# Mutating an antibody Fv against cystatin-B

The target was cystatin-B from Neopterygii: MSLCGGTSDVKEANEKVQQICDNVKEHAEQKANKKFDVFQARSYKTQVVAGTNYFIKVHVGGDEHVHLRVHEQLPHAGGKLELSNIQTSKSHQDPVEYF

The starting Fv, each chain numbered sequentially: VH: QVQLVQSGAEVKKPGSSVKVSCKASGGTISNSFISWVRQAPGQGLEWMGWINLFIDLTNYAQKFQGRVIITADESSNTAYMELNSLKSEDTAVYYCAKFALNLRLIDDDDDDEVDEIWGQGTMVTVSS VL: DIVLTQTPLSLPVSLGDQASISCRSSQSVVDSNGNTLLHWYLQKPGQSPKLLIYKVSNRFSGVPDRFSGSGSGTDFTLKISRVEAEDLGVYFCSQDLDGMRQTFGAGTKLELK

Folding the sequences together gives this model.
Amino acid sequence: MSLCGGTSDVKEANEKVQQICDNVKEHAEQKANKKFDVFQARSYKTQVVAGTNYFIKVHVGGDEHVHLRVHEQLPHAGGKLELSNIQTSKSHQDPVEYF
Amino acid sequence: QVQLVQSGAEVKKPGSSVKVSCKASGGTISNSFISWVRQAPGQGLEWMGWINLFIDLTNYAQKFQGRVIITADESSNTAYMELNSLKSEDTAVYYCAKFALNLRLIDDDDDDEVDEIWGQGTMVTVSS
Amino acid sequence: DIVLTQTPLSLPVSLGDQASISCRSSQSVVDSNGNTLLHWYLQKPGQSPKLLIYKVSNRFSGVPDRFSGSGSGTDFTLKISRVEAEDLGVYFCSQDLDGMRQTFGAGTKLELK
């Protein structure tokens, strides 16, 4: 049975996931009200919905991390990205979970 | 101009497997969905599954779960669909389709443009 | 699964006629951003399906403006203002709302009288 709303196992970030992060960085800074000189994706999960949700752990300097939820639209919807939520004040030990 | 060229027609016995290739030229399969849809003779279209080559994620129709494997080799610009445990009702034309991802932000002012192309189809006949 | 019901299944026409094809969805095909993910394909004889209209009313690249799509709720229509010989074939409506898990209508064969 395919369950809508579940996430994948956690995976190490790669260059493609970093590209997602780079594309939403300005929006992440706006939502966090903070500039990020370091913005390095570490790990992520995916969730298939109407499109794809990415839940990404991003290192932002020191031990500080943020977790992003990025929605990628279906191709026929436009295939665009939306930063739909952010969690700030995370550490490297906080697990990537959906939110 | 992007083209998807699929492998040639196949005749198979029940219980065997088939692997259909779908090679892109004039463009890349990277940052795309490659979707597989089949059409039995005289029938409509039936979605089988896709692979998201941006993140190597697959999704299969429940009817085919456990029998279908969709893969890709980005270095050869080719996607594959393998269907196992073939039955006579699997006789169909199998199509690949490519849907490009643009990865722009949702509030970008530019109009959305859909980039979609279909392969020519591969006839697979399953008979004893 | 979202079921798409097309009517008619066969549509005989003369060249130059207006043609109208209906598609009814068993449930909403609207995503969280308000996009209505109902699309139309044409499969000409001996060819693969080709996208004509996406998101109800948007013509795909290269599709002539004699093709138009409309609809609201779960009821959708494809119209051809003046049928030409190259328009003959089978028209499918399609939706891909739930994780790009496409479903298709049964098809409408547009053919000469």

Every structure and binding verdict here was computed, not measured.

## 1. H:F54→I

The H:F54→I mutant was predicted to bind about as well as the starting design, which remained the template. In heavy-chain CDR-H2, phenylalanine had rested against the target's helical K16 and I20, its backbone hydrogen-bonding to K16. Isoleucine kept only the K16 packing, but neighboring H:I55 reached target Y44, perhaps compensating.

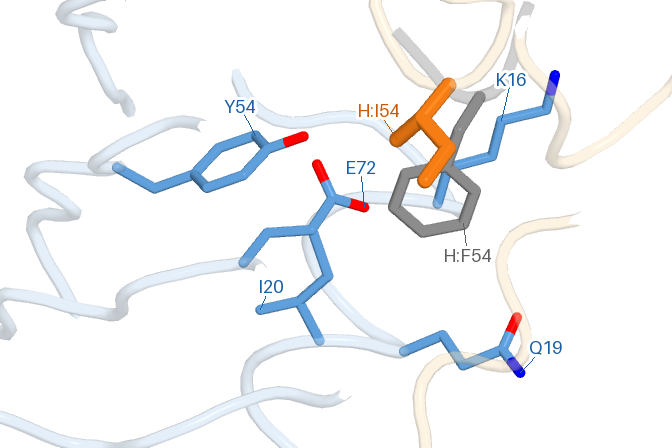
H:F54→I near target K16 and I20, with the old side chain gray, the new one orange and the target blue. Throughout, dashed lines are the polar contacts of just the one model drawn; the discussion ignores those that don't recur across predictions.

## 2. H:D112→L and L:D96→Y

For this pair, the computed binding verdict was strongly unfavorable. H:D112 had formed a salt bridge with target K80, and light-chain L:D96 a hydrogen bond with target H76. The variant could not be placed reliably, so losing either carboxylate may have mattered.

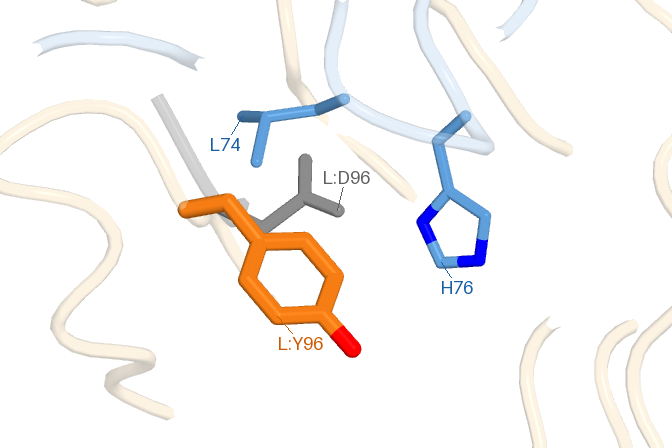
L:D96→Y with target L74 and H76.

## 3. H:F54→L

Predicted affinity for H:F54→L went up, and it became the template. Leucine gave up the K16 contacts but stayed against target I20, which isoleucine had not. Its shape may suit this hydrophobic spot on the helix better than a rigid ring does.

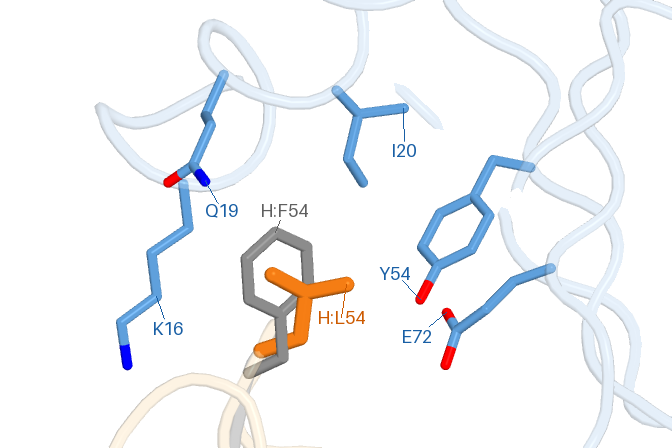
H:F54→L beside target K16, I20 and Y54.

## 4. H:L57→H, H:T58→H and L:L37→W

These mutations were expected to lower affinity sharply. H:L57 had grazed target T46 and V48, H:T58 had hydrogen-bonded to S2, and L:L37 had leaned on H76 and A77. The bulkier rings may have crowded the interface, but no dependable complex emerged to show where.

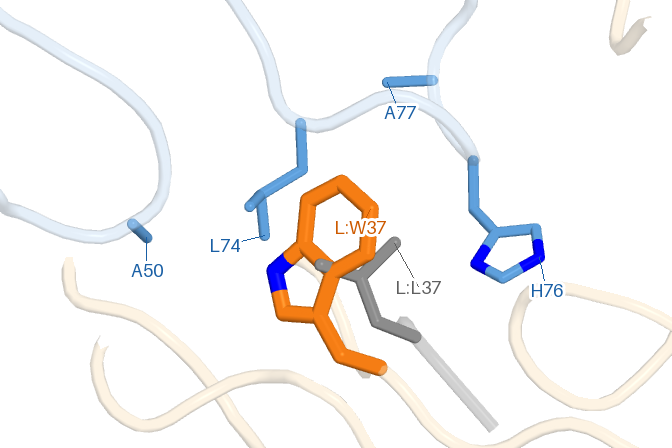
L:L37→W near target L74, H76 and A77.

## 5. H:D111→W and L:G99→V

Relative to the template, this pair made a poorer predicted binder. H:W111 gained a backbone hydrogen bond to target K80, which aspartate had only brushed. In CDR-L3, valine lay against target V48 but lost glycine's main-chain hydrogen bond with V49. That pairing may need glycine's flexibility, though neither mutation was tested alone.

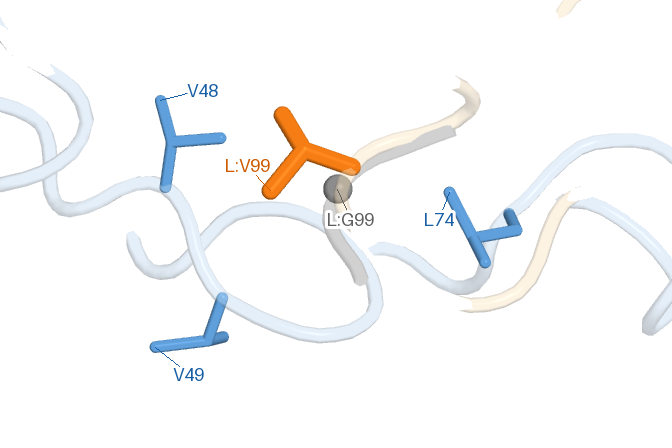
L:G99→V with target V48, V49 and L74.

## 6. H:F99→N and L:L97→I

This mutant was predicted to bind far less avidly than the template. H:F99 had covered target P75 and H76, whereas asparagine found no lasting partner. The Fv also docked differently, moving L:97 from the edge of target V49, A50 and L74 to faint contact with K31. Losing the ring plausibly removed an anchor.

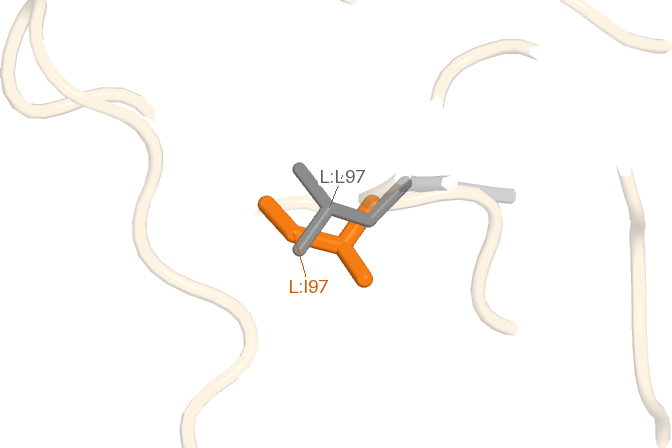
L:L97→I, with the old binder overlaid on the new pose and no target residue close enough to draw.

## 7. H:F33→L, H:A100→N and L:G99→L

The modelled verdict on this trio was very unfavorable. H:F33 had sat against target P75, H:A100 had skimmed it, and L:G99 had paired with the V49 backbone. Without a trustworthy structure the cause stayed open, though replacing this glycine had again accompanied a decline.

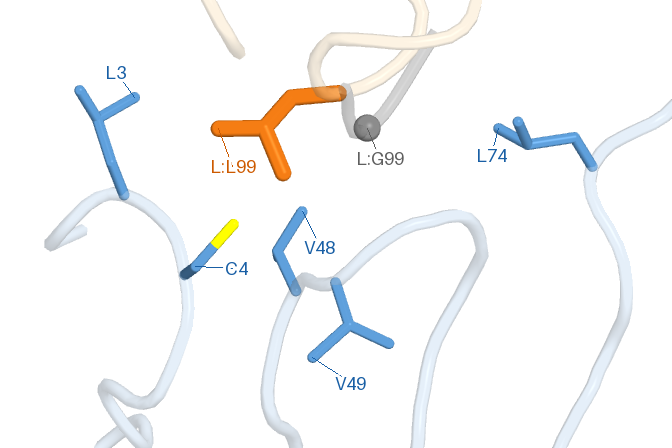
L:G99→L near target V48, V49 and L74.

## 8. H:R104→K, L:L37→Y and L:M100→A

Predicted affinity rose, and all three mutations entered the template. H:K104 preserved arginine's main-chain hydrogen bond with target L81. L:Y37 contacted target L74 and A77 instead of H76 and A77, while the small L:A100 largely withdrew from L74 and P75. Tyrosine may have taken over methionine's job of covering L74.

Elsewhere, H:N52 gained a hydrogen bond to target E72, H:L54 reached Y54 and H:D56 met K16, while H:L103 let go of N23, G79 and L81. No single mutation could be credited.

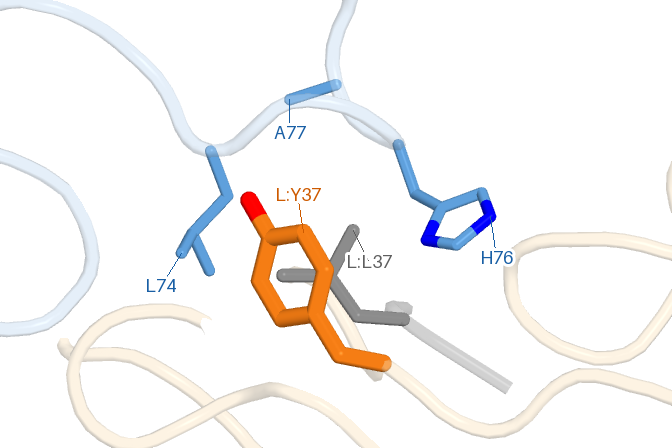
L:L37→Y with target L74, H76 and A77.

## 9. L:D98→E

L:D98→E was expected to leave affinity essentially intact, and was not kept. Both acids only grazed target V49, a hydrophobic residue offering little to a carboxylate of either length.

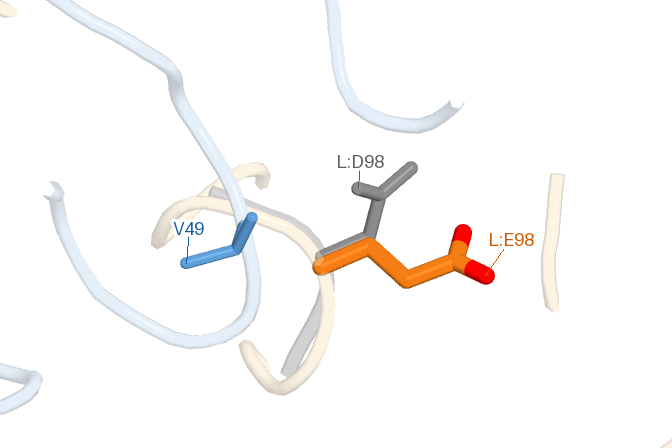
L:D98→E beside target V49.

## 10. H:N52→D and H:F99→Y

This pair made a better predicted binder and became the template. H:Y99 kept an aromatic ring against target P75 and H76. H:D52 traded a hydrogen bond with target E72 for a nearby like charge, normally a penalty. The contacts did not explain the gain, and neither mutation was isolated.

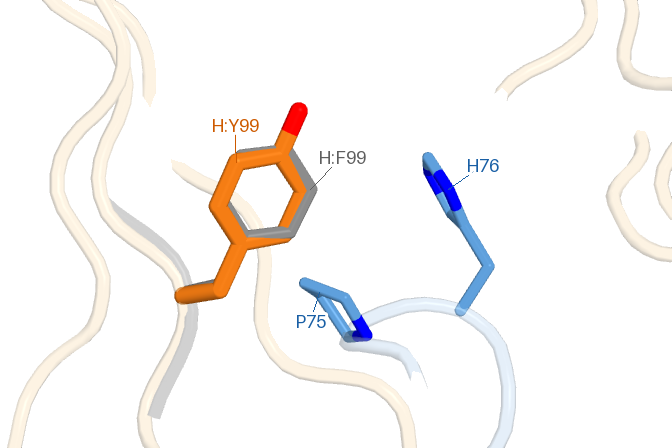
H:F99→Y with target P75 and H76.

## 11. H:V114→H and L:L97→Y

The double mutant was predicted to bind less avidly than the template. H:H114 lay against target H76 as valine had, L:Y97 settled onto A50, and L:D96 added packing with H76. These extra contacts left the decline unexplained, although a polar ring may suit the H76 site less well than valine.

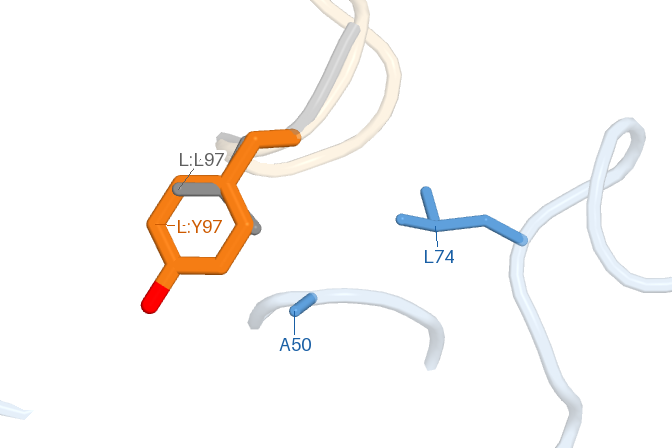
L:L97→Y near target A50 and L74.

## 12. H:I55→D and H:L105→R

Here the computed verdict was heavily unfavorable. H:D55 stayed against target Y54 and hydrogen-bonded to it, but lost isoleucine's packing with K16. H:R105 exchanged leucine's contacts with target N23 and L81 for a salt bridge to E26. The new polar bonds apparently did not repay the loss of two hydrophobic side chains.

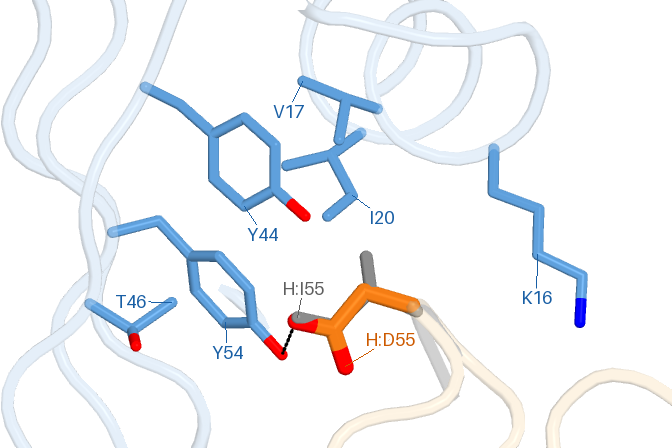
H:I55→D among target K16, I20, Y44 and Y54.

## 13. H:A100→Q, L:N33→Y and L:D98→E

Predicted affinity stayed about the same, as did the template. L:Y33 reached target H71 and hydrogen-bonded to E82, where asparagine had made no stable contact. H:Q100 and L:E98 remained marginal, near G78 and V49 respectively. A wider footprint brought no clear net benefit.

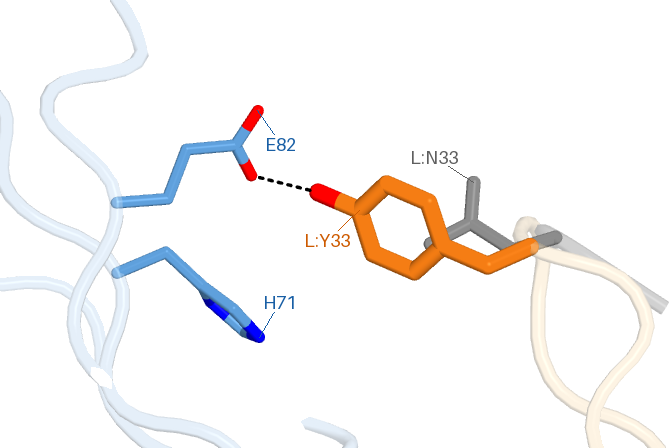
L:N33→Y with target H71 and E82.

## 14. L:Y54→D

This framework mutation was expected to leave affinity largely unchanged, and was not adopted. Both side chains only skirted target H76. L:Y41 lost its hydrogen bond to H76, while L:Y37 gained packing there and L:K55 bonded to its backbone, perhaps an even exchange.

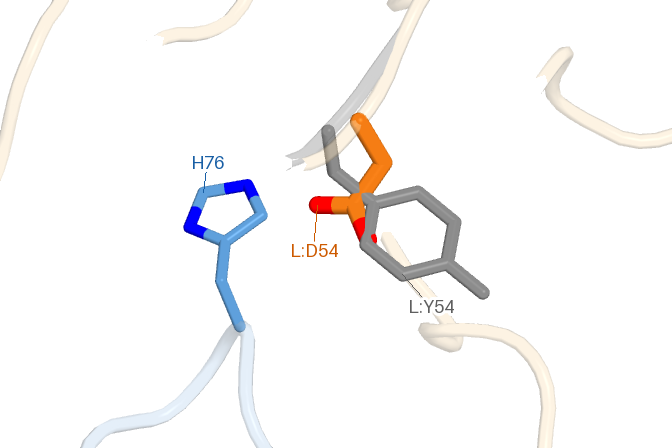
L:Y54→D near target H76.

## 15. H:D115→F, L:Y54→D and L:D98→E

Together, these made a poorer predicted binder. H:115 had no persistent target contact as either residue. The light-chain positions stayed peripheral, with L:K55 again bonding to target H76 as L:Y41 let go. Since both light-chain mutations had been neutral separately, suspicion fell on H:D115→F, perhaps acting through the shape of CDR-H3.

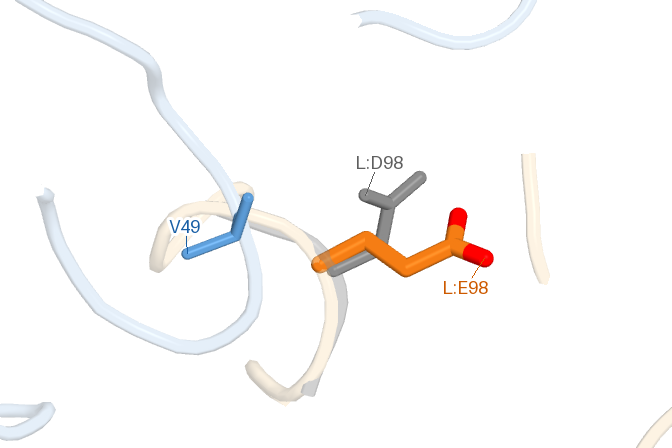
L:D98→E beside target V49.

## 16. H:L54→F

The reverted mutant was predicted to bind much less avidly than the template. Phenylalanine touched target K16 and I20 instead of I20 and Y54, and H:D56 lost its packing and salt bridge with K16. H:N102 and H:L103 gained main-chain bonds to G78 and G79, though H:L103 left Q19. As variant 3 had suggested, the ring seemed a worse fit beside this helix.

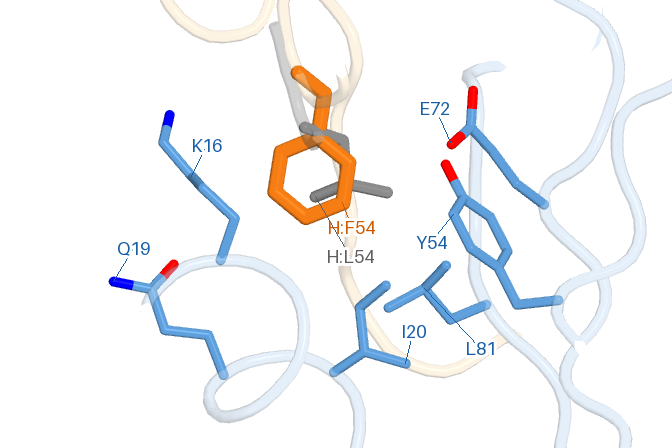
H:L54→F with target K16, I20 and Y54.

## 17. H:L53→K, H:Y99→G and H:L105→R

The modelled verdict was deeply unfavorable, with no credible docking arrangement. H:L53 had bonded through its backbone to target K16, H:Y99 had covered P75 and H76, and H:L105 had rested on N23 and L81. Removing the ring echoed variant 6, but any of the three could have contributed.

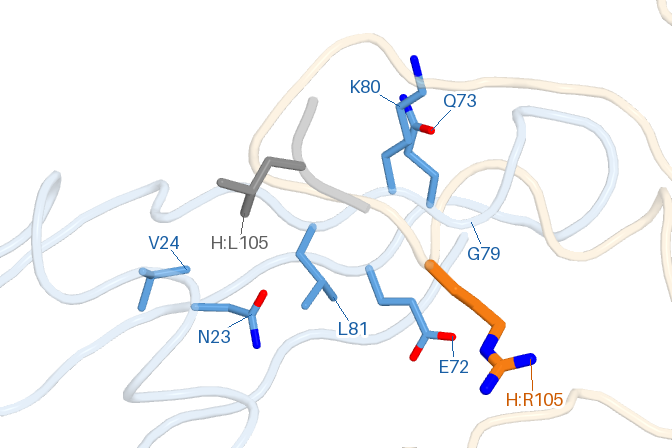
H:L105→R near target N23, V24 and L81, with the variant overlaid on the earlier design's pose.

## 18. H:I55→D

Predicted affinity for H:I55→D alone fell steeply. As in variant 12, aspartate hydrogen-bonded to target Y54 but no longer packed against K16, and H:N102 gained contact with K80. This mutation thus sufficed for a large decline, probably by placing a charge where hydrophobic bulk was needed. The cost of H:L105→R remained unknown.

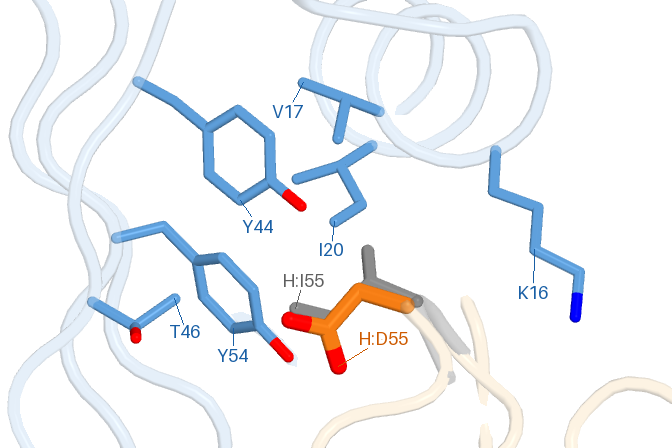
H:I55→D with target K16, I20, Y44 and Y54.

## The final design

Variant 10 was the best overall, with a confidently modelled interface and far better predicted binding than the start. It carried H:N52→D, H:F54→L, H:F99→Y, H:R104→K, L:L37→Y and L:M100→A.

Its sequence: VH: QVQLVQSGAEVKKPGSSVKVSCKASGGTISNSFISWVRQAPGQGLEWMGWIDLLIDLTNYAQKFQGRVIITADESSNTAYMELNSLKSEDTAVYYCAKYALNLKLIDDDDDDEVDEIWGQGTMVTVSS VL: DIVLTQTPLSLPVSLGDQASISCRSSQSVVDSNGNTYLHWYLQKPGQSPKLLIYKVSNRFSGVPDRFSGSGSGTDFTLKISRVEAEDLGVYFCSQDLDGARQTFGAGTKLELK

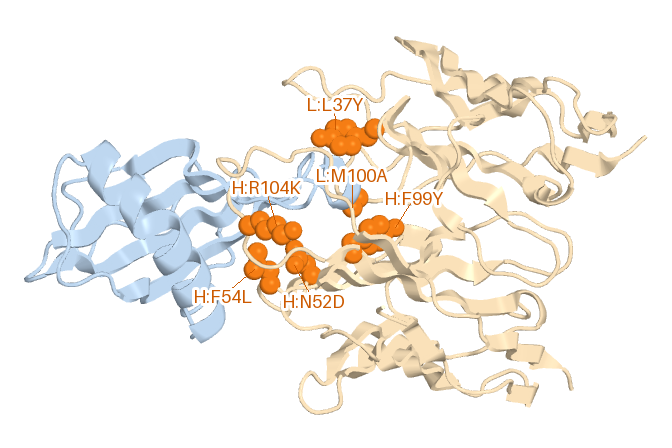
The final complex, with the target pale blue, the binder pale orange and mutated side chains as orange spheres.

## What cystatin-B wants from a binder

The clearest predicted preferences lay at target K16, I20 and Y54, which favored leucine at H:54 and isoleucine over aspartate at H:55. The acids H:D56 and H:E74 flanked this patch, forming salt bridges with K16.

At the target's L74–A77 stretch, the predictions favored an aromatic ring at H:99 over P75 and H76, and tyrosine at L:37 alongside a small L:100, though these came from combined mutations. H:F33 and H:V114 supplied further packing, while H:E116, L:H39, L:Y41 and L:D96 hydrogen-bonded to H76. The best design also kept main-chain pairing from H:K104 and H:I106 to target L81, and from L:G99 to V49.

The predictions argued most directly against phenylalanine at H:54 and aspartate at H:55. Less certainly, they disfavored removing the H:99 ring, enlarging L:G99 or discarding the acids facing H76 and K80. Extra contacts at the rim did not, on their own, signal better predicted binding.